Biochemist: The target is Immunity protein 22 from Streptomyces.

Target sequence: MGYWGYYVVGRADRPLAELAALSGAPGMTLRQETPGGWQIWEYPGGEGDVGNMLELAHQTGEPALFGYVMDSECAVIEAAGPESGAWAACIGREAMARRLGAGEDVSLDDYFLQPRDAAERAVAWAAEAGHTVTAEALLGVFDTDPDSLAENHFFQLLDGLGVVPL

Starting minibinder sequence: DLSAEEKFEKELEEKTKRFTKLVRKYVKRNPEKGISEEDVQENLEFIKSHLEASGSPNYIVSFFKFMRKFD

Here is the predicted structure of the unmutated complex.
């Protein structure tokens, strides 16, 4: 059985788990804190609700995002910047399409940005954090299904955003 | 031109329609799981309340959690 759970990412002067935006996910565990002030919180199992990233971004004044990993096969990405707004993408598009039952009347693109659009929004998200990144560095994370674990792709996304080198 | 309130209401209707389609399709494809109409309505009301509160796409995760509930 693969990993199921949330990773919540934000930048703040206090623990994200103390913020009202995250009150639906009590008991998150701090996984990592960077010198740049980024915090990565983990919520295994994903039974709670981490809320919405636009509210978190507004409460912190910084870009925020989560990844909800499903069976290590794919992930839902919700991200928001205080100025650039909210957007959604996924990691593992083939696995995600299977989970949605995508076909004639249900399309991934109704729920998630296409990879290039996601990469462009990610560039804007990173710029709000003061990080200069390229869409090319990010496109592969959104465009390519993981050949290993979706959570590894999620941390590749964080690396590409300048949040966590890995 | 639509006002901010009218744009919000239209987006809410469209997103609610999309999620309703996902839930109904899942139920139709999985009759052996015994998913009741009450279960469906409870999930759709939950999704709608999140959409009304934020406009955030977090709601697709709610659909996936609904699926897991009946696994």
């Amino acid at each position: 059985m693969g990993y199921w759970g949330y990773y919540v990412v934000g930048r703040a002067d206090r623990p994200l788990a103390e913020l009202a935006a995250l009150s639906g996910a009590p008991g998150m565990t701090l996984r990592q804190e960077t010198p740049g002030g980024w915090q990565i919180w983990e919520y295994p199992g994903g039974e709670g609700d981490v809320g919405n990233m636009l509210e978190l971004a507004h409460q912190t004044g910084e870009p925020a995002l989560f990844g909800y990993v499903m069976d290590s096969e794919c992930a839902v990405i919700e991200a928001a910047g205080p100025e650039s707004g909210a957007w959604a993408a996924c990691i593992g598009r083939e696995a995600m399409a299977r989970r949605l039952g995508a076909g004639e009347d249900v399309s991934l693109d109704d729920y998630f940005l296409q990879p290039r659009d996601a990469a462009e929004r990610a560039v804007a998200w990173a710029a709000e954090a003061g990080h200069t990144v390229t869409a090319e560095a990010l496109l592969g994370v959104f465009d390519t299904d993981p050949d290993s674990l979706a959570e590894n792709h999620f941390f590749q996304l964080l690396d590409g955003l300048g949040v966590v080198p890995l | 031109d639509l006002s901010a309130e009218e744009k919000f209401e239209k987006e809410l209707e469209e997103k609610t329609k999309r999620f309703t389609k996902l839930v109904r399709k899942y139920v139709k494809r999985n009759p052996e799981k015994g998913i009741s109409e009450e279960d469906v309505q409870e999930n759709l009301e939950f999704i709608k309340s999140h959409l009304e509160a934020s406009g955030s796409p977090n709601y697709i995760v709610s659909f996936f959690k609904f699926m897991r509930k009946f696994d």

Structural biologist: All the structures and binding outcomes here are computed rather than measured.

Biochemist: Should the first round's variant, with L22Y, P57V, F64I and R68S, bind worse than its parent, the starting design?

Structural biologist: Yes, it is predicted to bind worse, so the parent stays. The binder's F64 lies against target M70, V76, M96, R99 and L100, while isoleucine reaches only M70 and L100. S68 loses a hydrogen bond to the backbone of target G45. Y22 and V57 make new hydrogen bonds, but the losses may outweigh them.

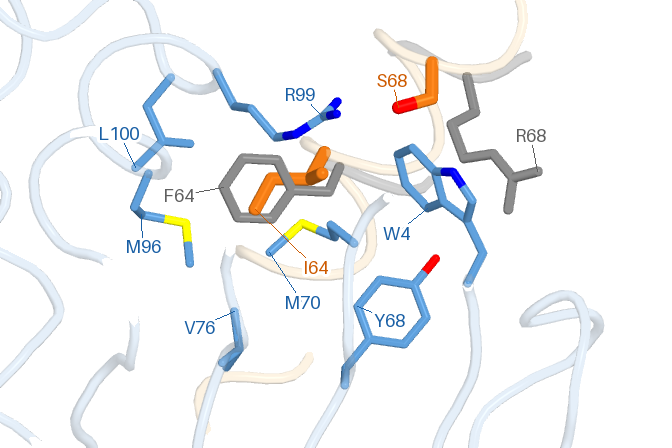
F64I and R68S near target W4, M70 and L100, with old side chains gray, new ones orange and target residues blue. Each close-up shows one of several predicted models, with close polar atoms joined by dashes; the text counts only contacts that most of the models share.

Biochemist: Do P57Y, I60F and R68V strengthen binding?

Structural biologist: No, predicted binding weakens. In the binder's third helix, I60 touches target V76, L100, Y111 and F112, but the bulkier phenylalanine keeps only the last two. Y57 hardly engages the target, and binder S56 loses its hydrogen bond to target E78. The rings may fit poorly, though V68 also gives up a hydrogen bond.

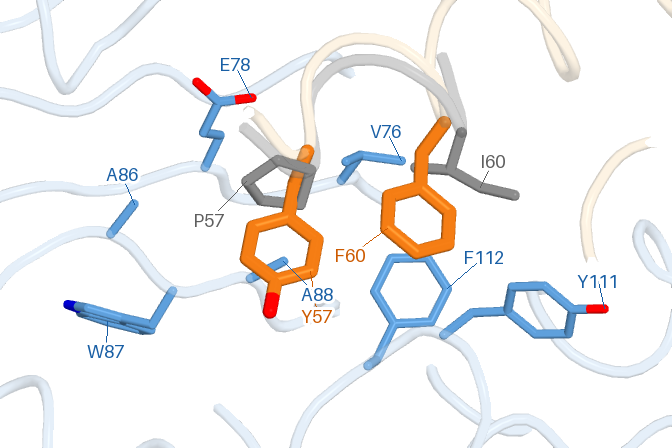
I60F and P57Y near target E78, A86, Y111 and F112.

Biochemist: Judge the variant with R18P, F19I, H50F and F64V: does binding drop?

Structural biologist: No, it holds about steady in the prediction, and the parent stays. V64 retains only target M70, I19 leaves target Y111, and hydrogen bonds to target D110 and D49 disappear. Binder R68 gains one to target Y68, but the contacts don't explain why so much loss is tolerated.

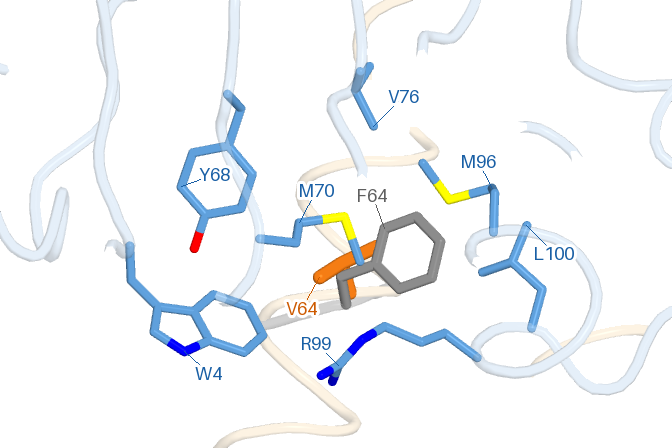
F64V near target M70, V76, M96 and L100.

Biochemist: Should the F19M and P57A variant bind worse than the parent?

Structural biologist: No, it is predicted to bind far better and becomes the parent. In the loop before the third helix, P57 rests on target A86, whereas A57 sits against target E78 and hydrogen-bonds to it through its backbone. Alanine has the backbone NH that proline lacks. Valine made that bond too in a losing variant, so small size may also matter. M19 keeps the contact with target Y111 and may share the credit.

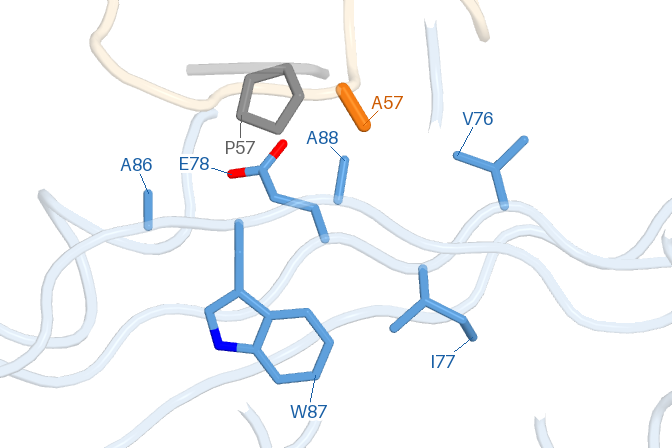
P57A near target E78, A86 and A88.

Biochemist: Do K21T, L22I, R29I and F64W strengthen binding?

Structural biologist: No, computed binding gets far weaker. W64 keeps most of phenylalanine's neighbours but loses target V76, suggesting that the larger ring sits less well. On the first helix, T21 lets go of target D105, although I22 adds packing. Binder K65 also stops leaning on target Y6.

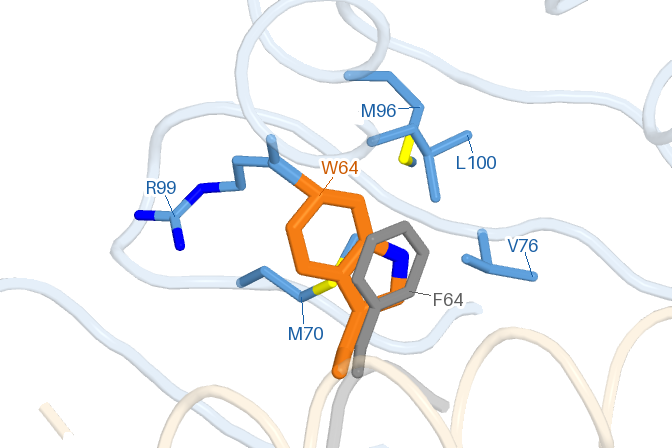
F64W near target M70, V76, M96 and R99.

Biochemist: Judge R18S, R29L, S54D and N58F together: does binding drop?

Structural biologist: Yes, it drops in the prediction. The short S18 hydrogen-bonds to target Y111 but gives up arginine's packing against target D110 and Y111. F58 gains contacts, including target Y6 and D49, yet its ring cannot replace asparagine's hydrogen bond to the backbone of target G51. Either loss could contribute.

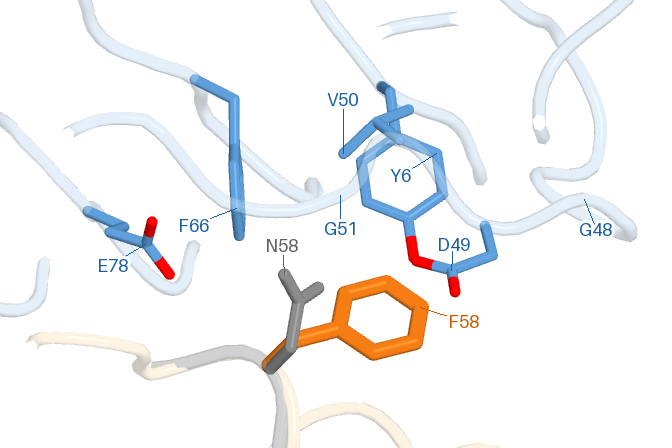
N58F near target Y6, D49, G51 and F66.

Biochemist: Should we expect worse binding with K25T, N58R and F64L?

Structural biologist: No, predicted binding is about the same, so the parent stays. T25 loses the salt bridge to target D105, while R58 forms one with target D49, perhaps compensating. L64 is still hydrophobic and keeps target M70, M96 and L100, which may preserve enough of phenylalanine's role.

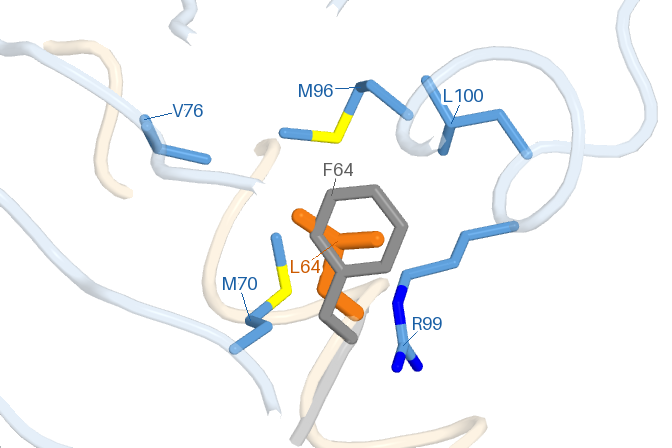
F64L near target M70, M96 and L100.

Biochemist: Do D1S, L12V, A53T and S56A strengthen binding?

Structural biologist: Yes, predicted binding strengthens, and all four edits carry forward. S56 hydrogen-bonds to target E78; A56 does so through its backbone and also nestles against target E78, A86 and W87. Binder T53 and N58 add backbone hydrogen bonds to target N52 and E78 respectively, and A57 reaches target A88. The loop seems better seated, while binder positions 1 and 12 make no lasting contact.

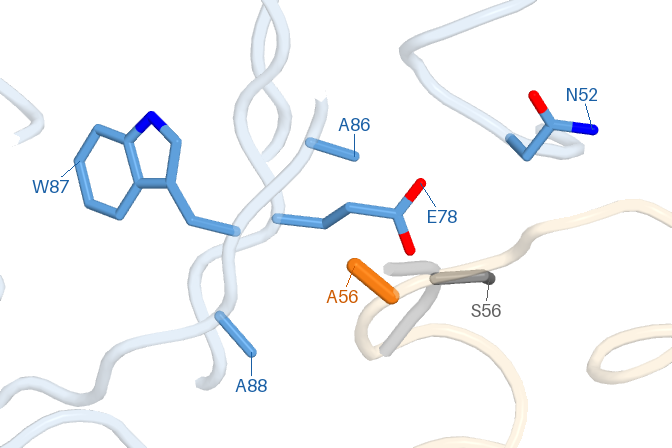
S56A near target E78, A86 and W87.

Biochemist: Judge the V61I, F64E and K65V variant: does binding drop?

Structural biologist: Yes, computed binding drops sharply. E64 makes a salt bridge with target R99 but abandons target V76, M96 and L100, a greasy patch that probably disfavors charge. V65 cannot make lysine's hydrogen bonds to target Y6 and the backbone of target G46 and G48. I61 keeps valine's partners, so it looks less responsible.

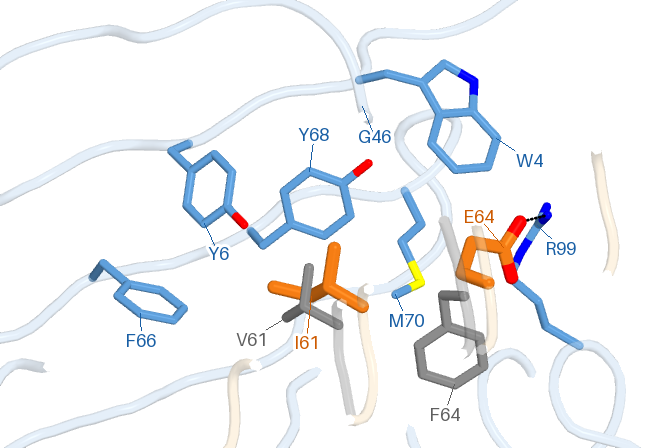
F64E and V61I near target Y6, F66, M70 and R99.

Biochemist: Should R18K with A56Y bind worse than the parent?

Structural biologist: Yes, it is expected to bind worse. K18 forms a salt bridge with target D110, but loses arginine's hydrogen bond to that residue's backbone and its contact with target Y111. Y56 keeps alanine's partners, yet neighbouring A57 comes off target A88, so the ring may nudge the loop.

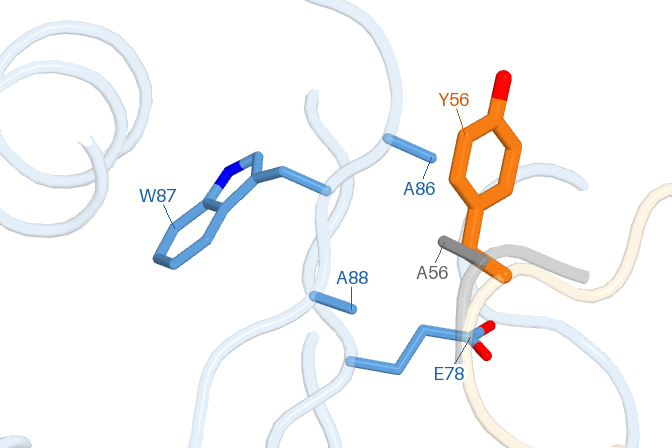
A56Y near target E78, A86, W87 and A88.

Biochemist: Do T53A, N58Q, Y59P and I60L strengthen binding?

Structural biologist: No, modelled binding stays about the same, and the parent is kept. Q58 adds hydrogen bonds to target Y6 and D49, and L60 touches target Y111 and F112 just as isoleucine does. A53 loses the backbone bond to target N52, and binder F63 leaves target L100, so gains and losses may cancel.

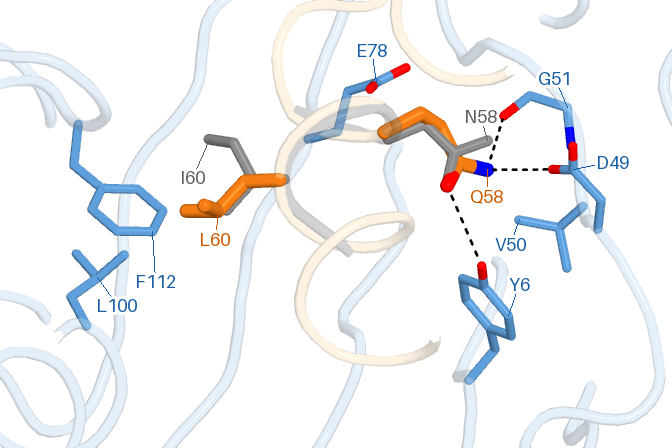
N58Q and I60L near target Y6, D49, G51 and F112.

Biochemist: Judge A57K, N58Y, Y59F and K65L: does binding drop?

Structural biologist: Yes, it falls steeply in the prediction. Binder positions 56, 57 and 58 all lose their backbone hydrogen bonds to target E78. Y58 now lies by target D110 and Y111, suggesting a rearranged segment. L65 still touches the target but cannot supply lysine's hydrogen bonds.

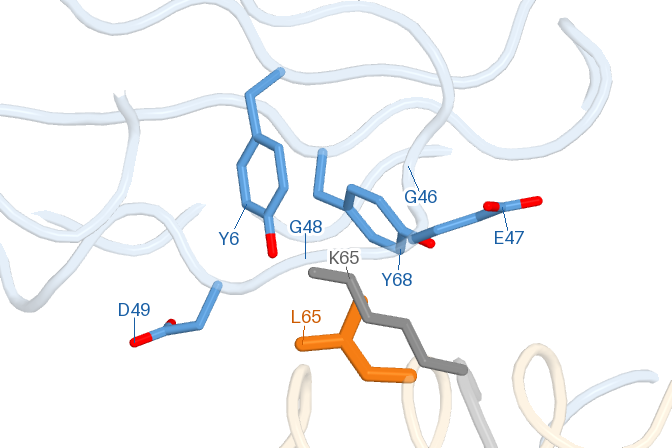
K65L near target Y6, G46, G48 and Y68.

Biochemist: Should the L22A and A56R variant bind worse than the parent?

Structural biologist: Yes, the prediction is worse. On the first helix, L22 rests against target V106 and Y111, while alanine only grazes Y111, probably leaving that hydrophobic surface less covered. R56 preserves alanine's contacts, but binder A57 again loses target A88 beside a bulky neighbour.

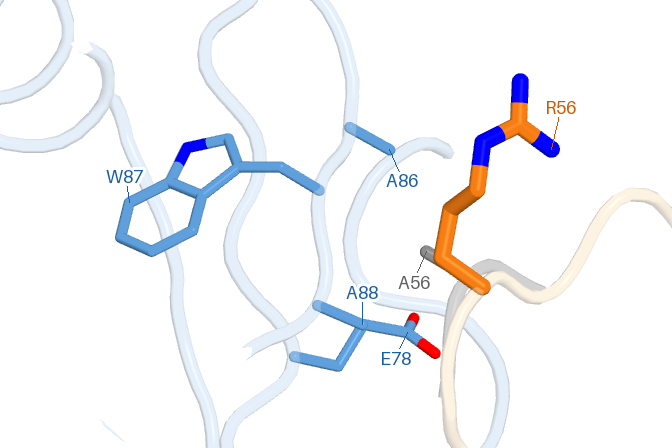
A56R near target E78, A86, W87 and A88.

Biochemist: Do T53K and F64H strengthen binding?

Structural biologist: No, predicted binding is much weaker. H64 keeps target M70 and R99 but loses V76, M96 and L100, so a polar ring seems a poor substitute. K53 also loses the backbone bond to target N52, and binder A56 slips off target A86 and W87, so the blame may be shared.

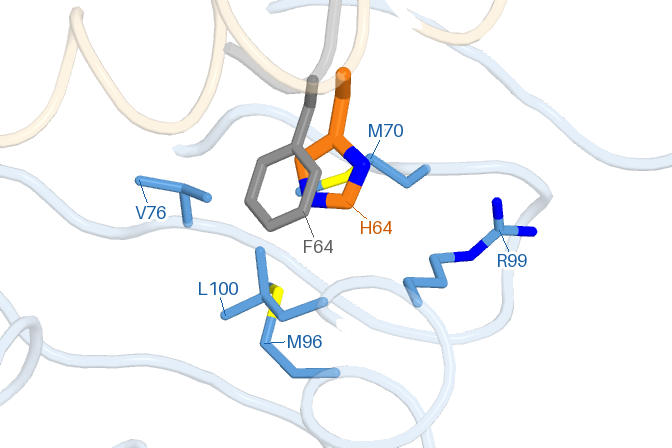
F64H near target M70, M96, R99 and L100.

Biochemist: Judge the R29E, S54G and R68K variant: does binding drop?

Structural biologist: No, predicted binding climbs, and this becomes the parent. K68 lies against target W4 as arginine does, G54 only brushes target A86, and position 29 stays out of steady contact. Binder V61 gains target Y6, but these small changes don't clearly explain the improvement.

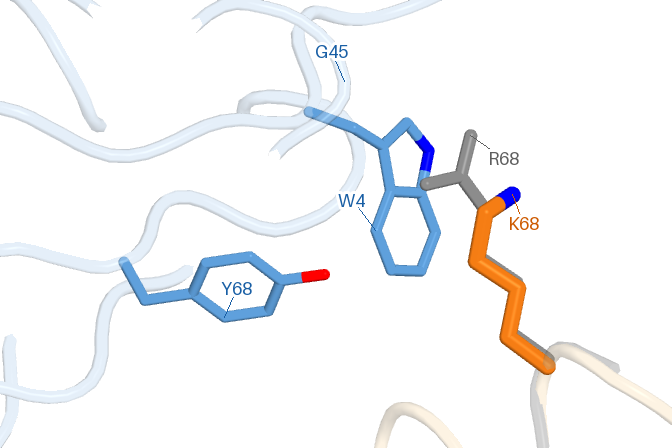
R68K near target W4, G45 and Y68.

Biochemist: Should R18V, F64Y, M67R and K68M make binding worse?

Structural biologist: Yes, far worse in the prediction. Y64 hydrogen-bonds to target R99 but loses target V76, M96 and L100, as though its hydroxyl draws the ring off the patch. V18 loses the bond to the backbone of target D110, and M68 leaves target W4. R67's new bond to the backbone of target R99 apparently cannot compensate.

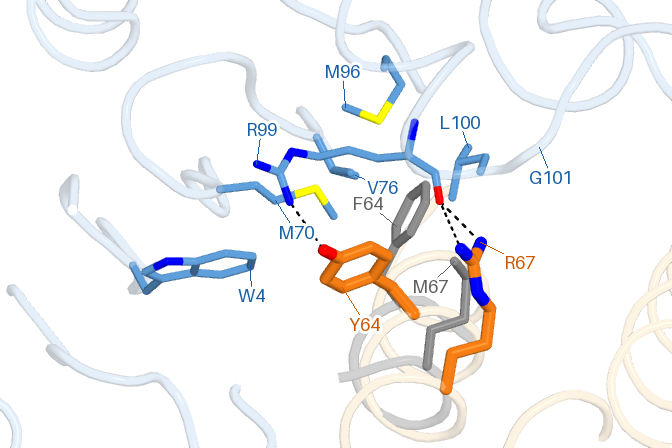
F64Y and M67R near target W4, M70, R99 and L100.

Biochemist: Do A56Y, V61Y and F64M strengthen binding?

Structural biologist: No, computed binding weakens greatly. Y56 moves from target E78, A86 and W87 to target G51 and N52. Y61 gains a hydrogen bond to target D49 but loses target V76, and M64 holds only target M70 and L100. The two added rings may displace the loop and helix together.

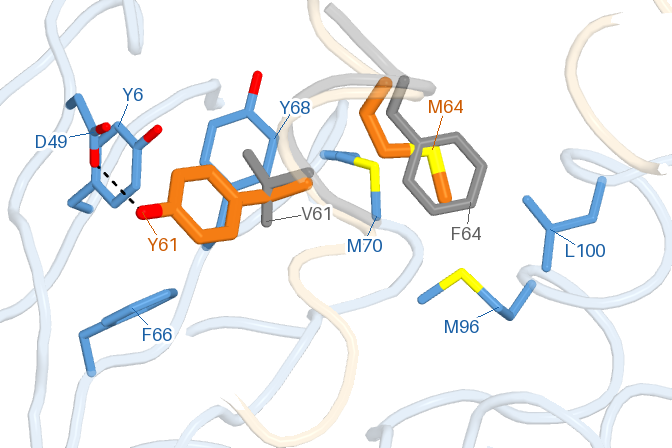
V61Y and F64M near target D49, F66, M70 and L100.

Biochemist: Which design is best overall?

Structural biologist: The parent from round fifteen, which is predicted to bind far better than the start. It carries D1S, L12V, F19M, R29E, A53T, S54G, S56A, P57A and R68K.

Its sequence is: SLSAEEKFEKEVEEKTKRMTKLVRKYVKENPEKGISEEDVQENLEFIKSHLETGGAANYIVSFFKFMKKFD

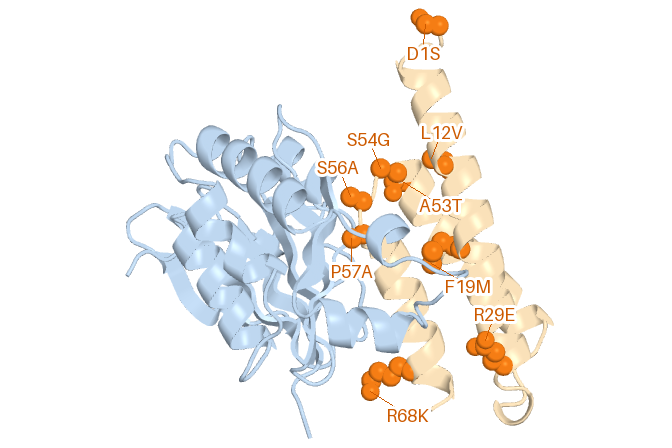
The final complex, with the target pale blue, the binder pale orange and side chains that differ from the start as orange spheres.

Biochemist: What does this target want from a binder?

Structural biologist: Edits come in groups, so single-residue preferences are inferences. The predictions favor alanines at binder positions 56 and 57, whose backbones join that of N58 in bonding to target E78. On the third helix, they favor aliphatic side chains at 60 and 61, lysine at 65 to hydrogen-bond with target Y6, G46 and G48, and phenylalanine at 64 for the patch around target M70, M96 and L100. On the first helix, they favor R18 against target D110, and hydrophobic M19 and L22 against target Y111.

They disfavor bulky residues at binder positions 56 and 57, loss of the lysine at 65, and charged, polar or oversized residues at 64. Smaller hydrophobic residues at 64 are uncertain: leucine and valine appear in level rounds, isoleucine and methionine in losing ones. Extra hydrogen bonds bought at the expense of hydrophobic packing generally bring no predicted gain.